The starting design was an antibody Fv modelled against a eukaryotic dynein light chain.

Target: MSDRKAVIKNADMSEDMQQDAVECATQALEKYNIEKDIAAHIKKEFDKKYNPTWHCIVGRNFGSYVTHETKHFIYFYLGQVAILLFKSG

Starting design: VH: QVQLVQSGAEVKKPGASVKVSCKASGYNISYGAINWMRQAPGQGLEWMGWIFPLLDKTTYADKFQGRVTFTLDTSISTAYMELSRLRSDDTAVYYCARRIYSDDVGDSYKEIWGQGTLVTVSS VL: DVVMTQSPLSLPVTLGQPASISCRSSQSLVDEDRGTLLHWYLQKPGQSPQLLIYLADNRASGVPDRFSGSGSGTDFTLKISRVEAEDVGVYYCMQRLQKPRTFGQGTKLEIK

Predicted starting complex, target first:
Amino acid sequence: MSDRKAVIKNADMSEDMQQDAVECATQALEKYNIEKDIAAHIKKEFDKKYNPTWHCIVGRNFGSYVTHETKHFIYFYLGQVAILLFKSG
Amino acid sequence: QVQLVQSGAEVKKPGASVKVSCKASGYNISYGAINWMRQAPGQGLEWMGWIFPLLDKTTYADKFQGRVTFTLDTSISTAYMELSRLRSDDTAVYYCARRIYSDDVGDSYKEIWGQGTLVTVSS
Amino acid sequence: DVVMTQSPLSLPVTLGQPASISCRSSQSLVDEDRGTLLHWYLQKPGQSPQLLIYLADNRASGVPDRFSGSGSGTDFTLKISRVEAEDVGVYYCMQRLQKPRTFGQGTKLEIK
Repeated sequence: MSDRKAVIKNADMSEDMQQDAVECATQALEKYNIEKDIAAHIKKEFDKKYNPTWHCIVGRNFGSYVTHETKHFIYFYLGQVAILLFKSG
Repeated sequence: QVQLVQSGAEVKKPGASVKVSCKASGYNISYGAINWMRQAPGQGLEWMGWIFPLLDKTTYADKFQGRVTFTLDTSISTAYMELSRLRSDDTAVYYCARRIYSDDVGDSYKEIWGQGTLVTVSS
Repeated sequence: DVVMTQSPLSLPVTLGQPASISCRSSQSLVDEDRGTLLHWYLQKPGQSPQLLIYLADNRASGVPDRFSGSGSGTDFTLKISRVEAEDVGVYYCMQRLQKPRTFGQGTKLEIK
């Protein structure tokens, strides 16, 4: 998808971390086909770089209600795929 | 194999402009930030800024604001840095670089740098 | 701008011996959300820089375990437990806490 659009819908996160989230997610979408594997990759990379414990949800149509640590939350789209990434615990 | 290949050395006169290219192979150049740095002869590294095409964001170090422009041609997977109103102290090797996240579980990420482009500004 | 000061600027080392490079920042590089925003680079002769250590103490992919980083706040150290011929080059620390990102002036490691 050479024309995939990235749209950040909501973020409580530094600009650097937002970039990392989008970069990590785009690379995951190119590597993995299953949403669970995409989410696992993103979560593992963020746990490694920014310490546990991160949670990631990848899908097209989902509702969510979560509690997150301040400055550790992002919700964005890559094309039609929604990605929720946050730190809690 | 992921690579960044830069354009060849250039000699310019003061007041001219230079446009350095950075061609990516093995990945989509739009999907991450492309950083630009330079290194004057006998000096250390200096960060110039970055462009993140997918997010439509660009940042320039204040020192270069107004003289530098980062652009992209996605059809040929190439990023560009153009520096205008060149001065002799713009003589440097210019580098592009980006982050690559690990393909393996538990491994670290790395950065890929272009080979550098020497720009010489002389009267 | 955050000033990064390295010492020594020149470091002759005997093959097989340890080496230590110091980097000091003009302000703390610790960020509550992002960690310690200090990276180390090596520029081998005739090559572009390569990332060695990110976030003060994490080795980048493919970097040998003889390289280690430490420090917090304003004082940071890069150590090589056993210097090899391929380690020759200029070492830079870099901060990314604030824009512009800034580098130390470099430490040239040579085999004596």

Residues are numbered sequentially along each chain, and those labelled heavy or light belong to the binder. All structures and outcomes were computed, and none was confirmed by experiment.

The Fv sat across an acidic target helix. Heavy K57 and light K99 formed salt bridges with target E15, light R34 and R96 with target D16, and heavy R99 with target D20 and E23. Heavy Y31, W50, F52, L54 and L55 packed along and beside this helix, while heavy CDR3 reached target K48 and K49.

The first candidate paired heavy D103S with D107R, and the prediction was stronger binding. Both sat in CDR3. Serine gave up the aspartate's backbone hydrogen bond to target K31. At heavy 107, a backbone hydrogen bond to target K48 gave way to an arginine that bonded to the backbone of target K48 and K49 and lay against K49. Shedding negative charge may have suited the acidic site, though neither mutation could take sole credit. Both entered the running best.

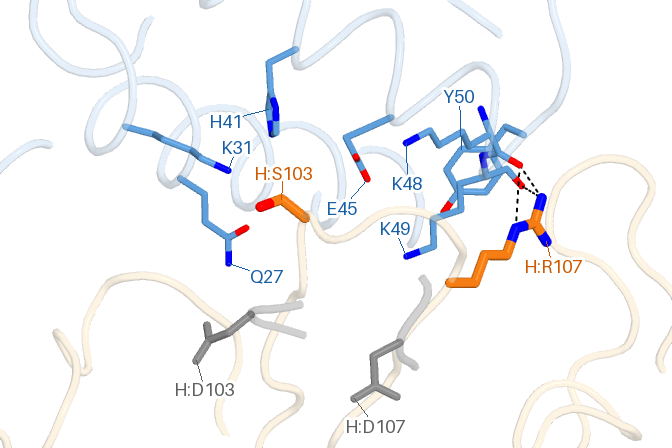
Heavy D103S and D107R near target Q27, K31, K48 and K49, with the old binder laid onto the new pose, old side chains gray, new ones orange and target residues blue. Dashes in these pictures mark polar contacts in a single prediction; a bond that most other predictions lack is treated as absent in the text.

For light D57S, the computed result was essentially unaltered binding. Neither side chain made steady contact with the target from this CDR2 position, and the aspartate stayed.

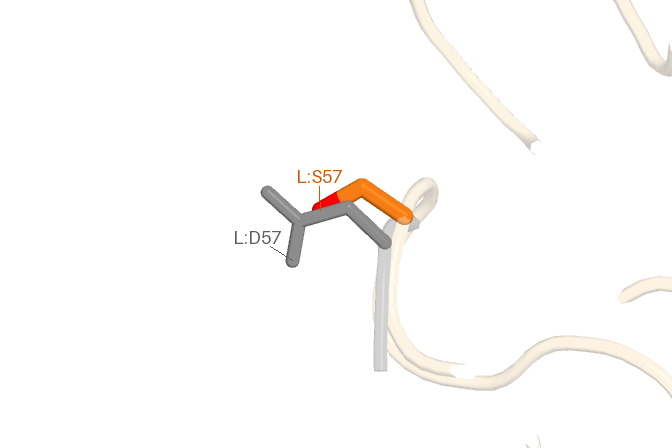
Light D57S, with no target residue close enough to draw.

With heavy R107E included, the binder was predicted to underperform the running best. Glutamate lost the arginine's hydrogen bonds and only grazed target E45 and K48. A carboxylate cannot donate hydrogen bonds to backbone carbonyls, which may explain the loss. Arginine was retained.

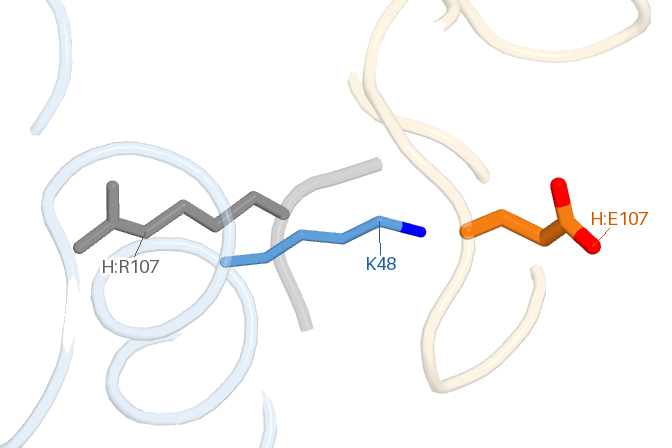
Heavy R107E beside target K48, with the old binder laid onto the new pose.

Light R96K was expected to weaken binding. The CDR3 arginine had formed a salt bridge with target D16, which lysine scarcely reached. Positive charge alone was apparently not enough, and the mutation was dropped.

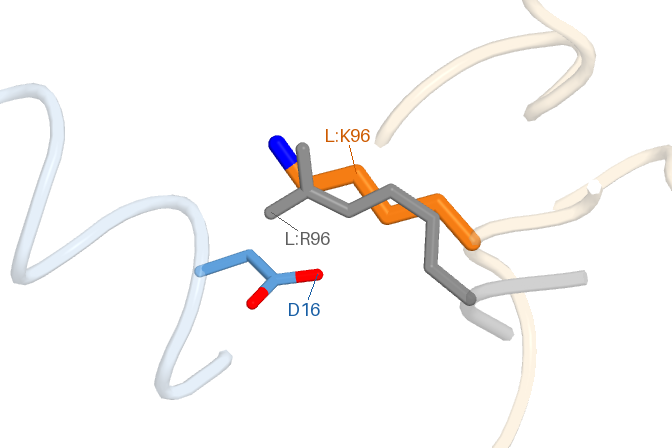
Light R96K beside target D16.

Given heavy K110L, the modelled binder bound the target far more readily. Neither residue at this CDR3 position made steady target contact, but the pose shifted. Heavy Y31 gained packing against target A6 and V22 and a hydrogen bond to the backbone of target R4, while heavy F52 left target V22 and E23. The benefit was therefore probably indirect, perhaps through the way the loop was seated. Leucine was carried forward.

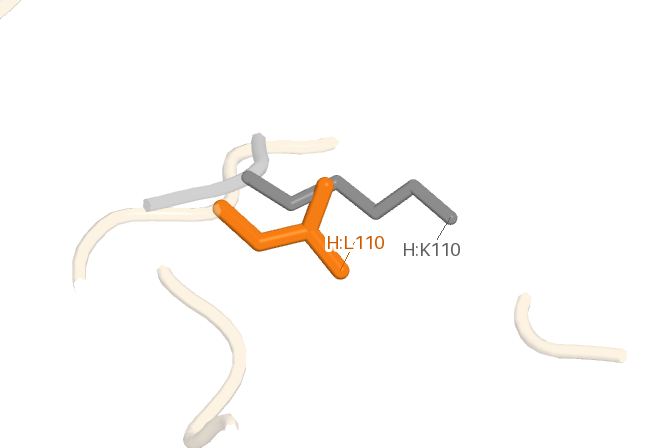
Heavy K110L, with the old binder laid onto the new pose and no target residue near enough to draw.

The forecast for heavy A33G was stronger binding. Alanine and glycine both merely brushed target Q19 from CDR1. Elsewhere, heavy Y101 gained packing against target K49, and heavy S103 a hydrogen bond to target Q27. Removing a methyl group may have let the loops settle differently. Glycine joined the running best.

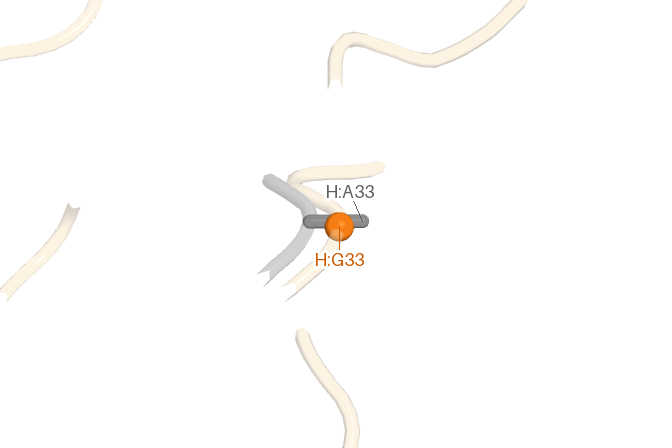
Heavy A33G, with no target residue within drawing range.

Computed binding was about the same for heavy Y27K with Y31V, both in CDR1. Lysine formed a salt bridge with target E23 where tyrosine had made no steady contact, but heavy R98 lost its own bridge to that glutamate. Valine kept packing against target V22 and E23 and added Q19, while losing target R4 and A6. Gains and losses may have cancelled, and neither mutation was kept.

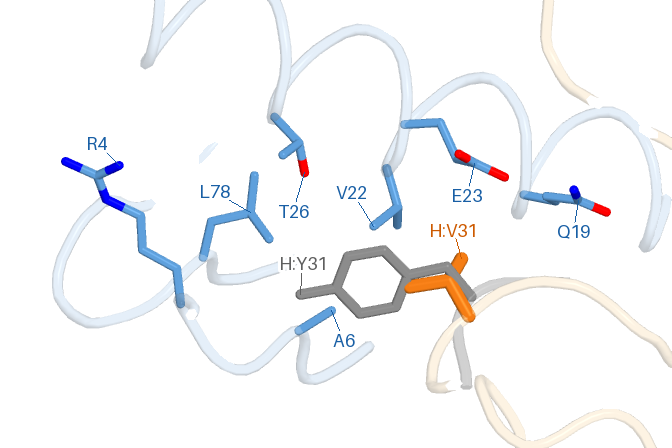
Heavy Y31V among target R4, A6, Q19, V22 and E23.

Carrying heavy F52V, the binder was predicted to fall far behind the running best. The CDR2 phenylalanine had rested against target E15 and Q19, whereas valine reached only Q19. Heavy L54 also lost its packing against target A6, as did heavy R99 against target D16. The broad ring seemed to support its neighbours' fit as well as its own, and it stayed.

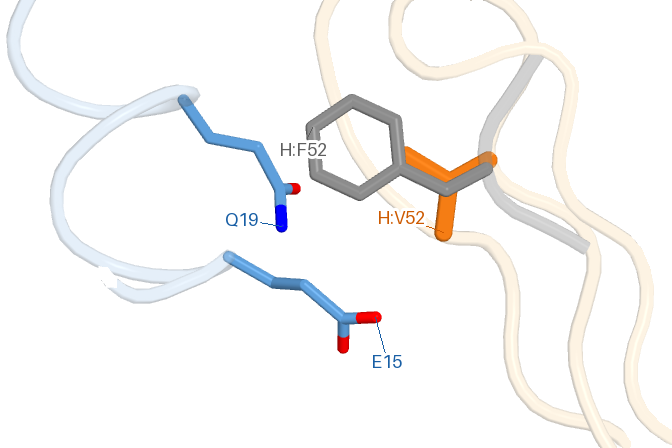
Heavy F52V beside target E15 and Q19.

Heavy Y27L was expected to improve binding. Neither residue touched the target steadily, so local contacts did not explain the gain. Farther away, heavy D104 acquired a salt bridge with target K48 and a backbone hydrogen bond to target E45, despite approaching that residue's like charge. Leucine was adopted.

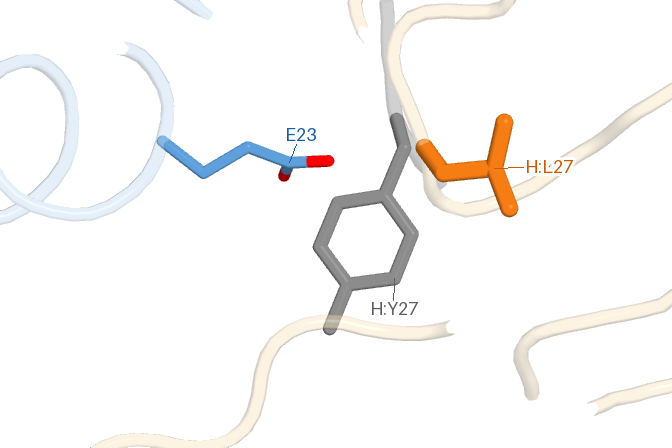
Heavy Y27L near target E23.

With light R96H, the modelled binder bound much as before. Histidine gave up the salt bridge and barely met target D16, while light D33 gained packing against target Y50. The bridge thus appeared dispensable in at least one setting. The running best kept its arginine.

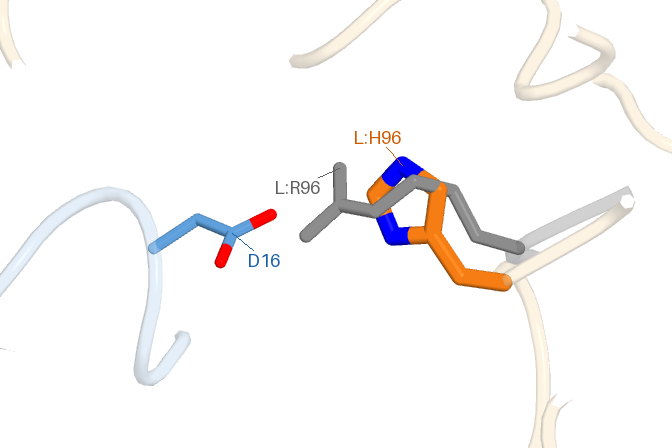
Light R96H beside target D16.

For heavy Y31H with G32T, the prediction was weaker binding. Histidine bonded to the backbone of target A6 but lost the tyrosine's packing against target E23. Threonine formed a hydrogen bond to target Q19, which glycine had only skimmed, while heavy R99 lost its bond to that glutamine. New hydrogen bonds can come at the cost of existing contacts, although the blame here could not be divided. Both mutations were dropped.

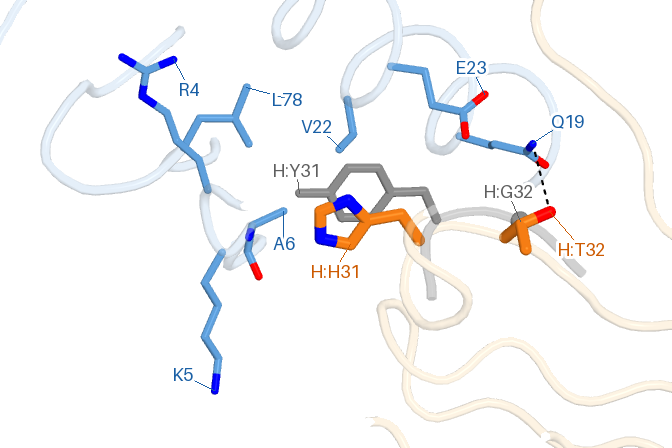
Heavy Y31H and G32T among target A6, Q19, V22 and E23.

Heavy Y31K gave weaker computed binding. Lysine added a salt bridge with target D3 and hydrogen bonds to target T26 and the R4 backbone, but it left target A6. Heavy F52, L54 and L55 each lost some packing too. The polar gains apparently did not repay these losses, and tyrosine remained.

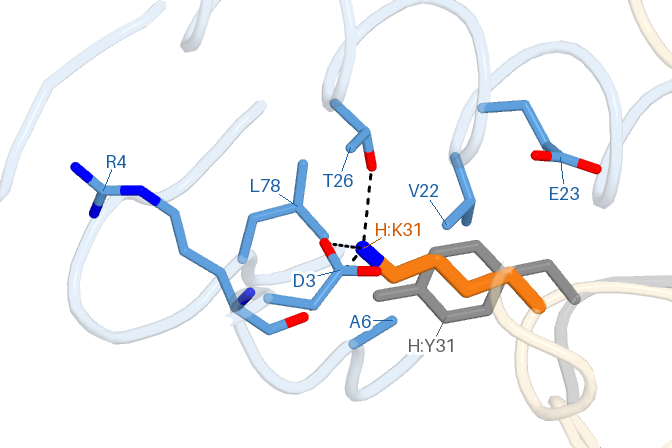
Heavy Y31K among target D3, R4, A6, V22, E23 and T26.

With heavy D104S and light R96S included, the binder was predicted to trail the running best. Heavy S104 traded the aspartate's contacts with target E45 and K48 for a backbone hydrogen bond to target K49, and light S96 lost hold of target D16. Each mutation removed a salt bridge, so either could have contributed. Neither was kept.

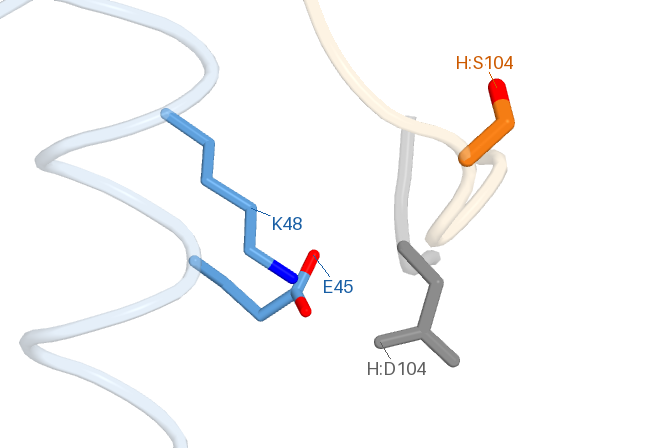
Heavy D104S beside target E45 and K48.

Heavy D104E with R107D was expected to weaken binding. Glutamate preserved the aspartate's charge but not its contacts with target E45 and K48. Heavy R107 by then only brushed target K48, K49 and N51, and its replacement made no steady contact. Heavy Y101 also lost target E45 and K49, suggesting a wider disturbance of the loop. The pair was set aside.

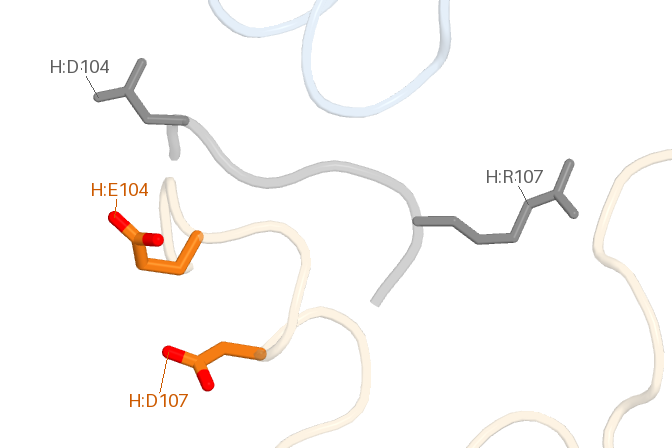
Heavy D104E and R107D, with the old binder laid onto the new pose and no target residue close enough to draw.

Given heavy W50R and S102Q, the modelled binder engaged the target about as readily as before. In CDR2, arginine replaced the tryptophan's packing against target E15 with a salt bridge, seemingly an even trade. In CDR3, glutamine kept the serine's hydrogen bond to target K49, made through the binder's backbone. The running best was unchanged.

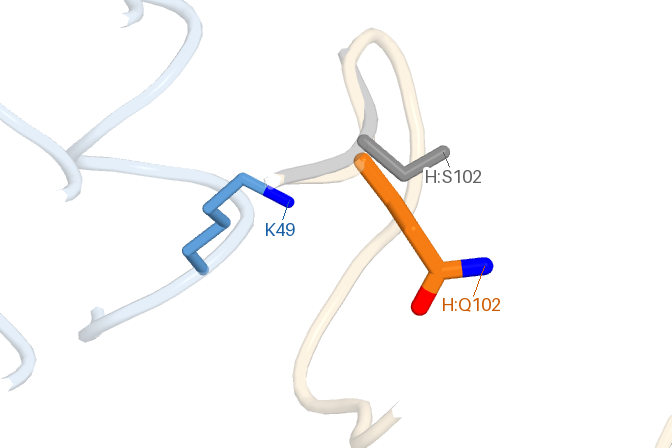
Heavy S102Q beside target K49.

The forecast for light R96S alone was weaker binding. Serine lost the bridge to target D16, and heavy Y101 and D104 lost their hydrogen bonds to target E45. Since histidine had been tolerated without the bridge, side-chain shape or these distant changes probably mattered too. Arginine stayed.

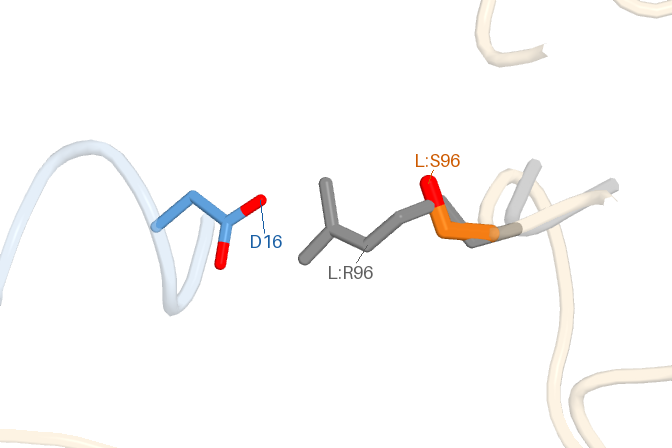
Light R96S near target D16.

The best design overall combined heavy Y27L, A33G, D103S, D107R and K110L. It had a confidently modelled interface and was predicted to bind far better than the start.

Final design: VH: QVQLVQSGAEVKKPGASVKVSCKASGLNISYGGINWMRQAPGQGLEWMGWIFPLLDKTTYADKFQGRVTFTLDTSISTAYMELSRLRSDDTAVYYCARRIYSSDVGRSYLEIWGQGTLVTVSS VL: DVVMTQSPLSLPVTLGQPASISCRSSQSLVDEDRGTLLHWYLQKPGQSPQLLIYLADNRASGVPDRFSGSGSGTDFTLKISRVEAEDVGVYYCMQRLQKPRTFGQGTKLEIK

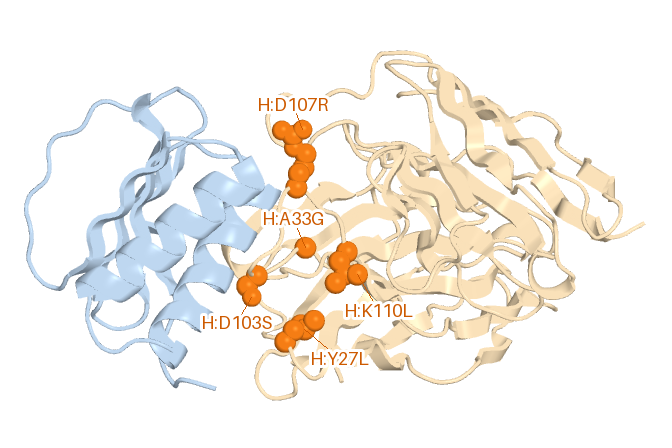
The whole final complex, with the target pale blue, the binder pale orange and side chains that differ from the start as orange spheres.

The predictions favored a binder that met the target's acidic helix with positive side chains: heavy K57 and light K99 at target E15, light R34 and R96 at target D16, heavy R99 at target D16 and D20, and heavy R98 at target E23. Beside these lay aromatic and nonpolar packing from heavy Y31, L54, L55, Y101 and especially F52. Target E45, K48 and K49 were met by backbone hydrogen bonds from heavy CDR3, with a short acidic side chain at heavy 104 pairing with target K48. Many of these positions were never varied alone, so their roles rested on modelled contacts.

Away from the main contacts, the predictions favored leucine at heavy 27 and 110 and glycine at heavy 33. They disfavored an acid at heavy 107, valine in place of heavy F52, lysine or serine at light 96, and polar contacts at heavy 31 gained at the expense of packing.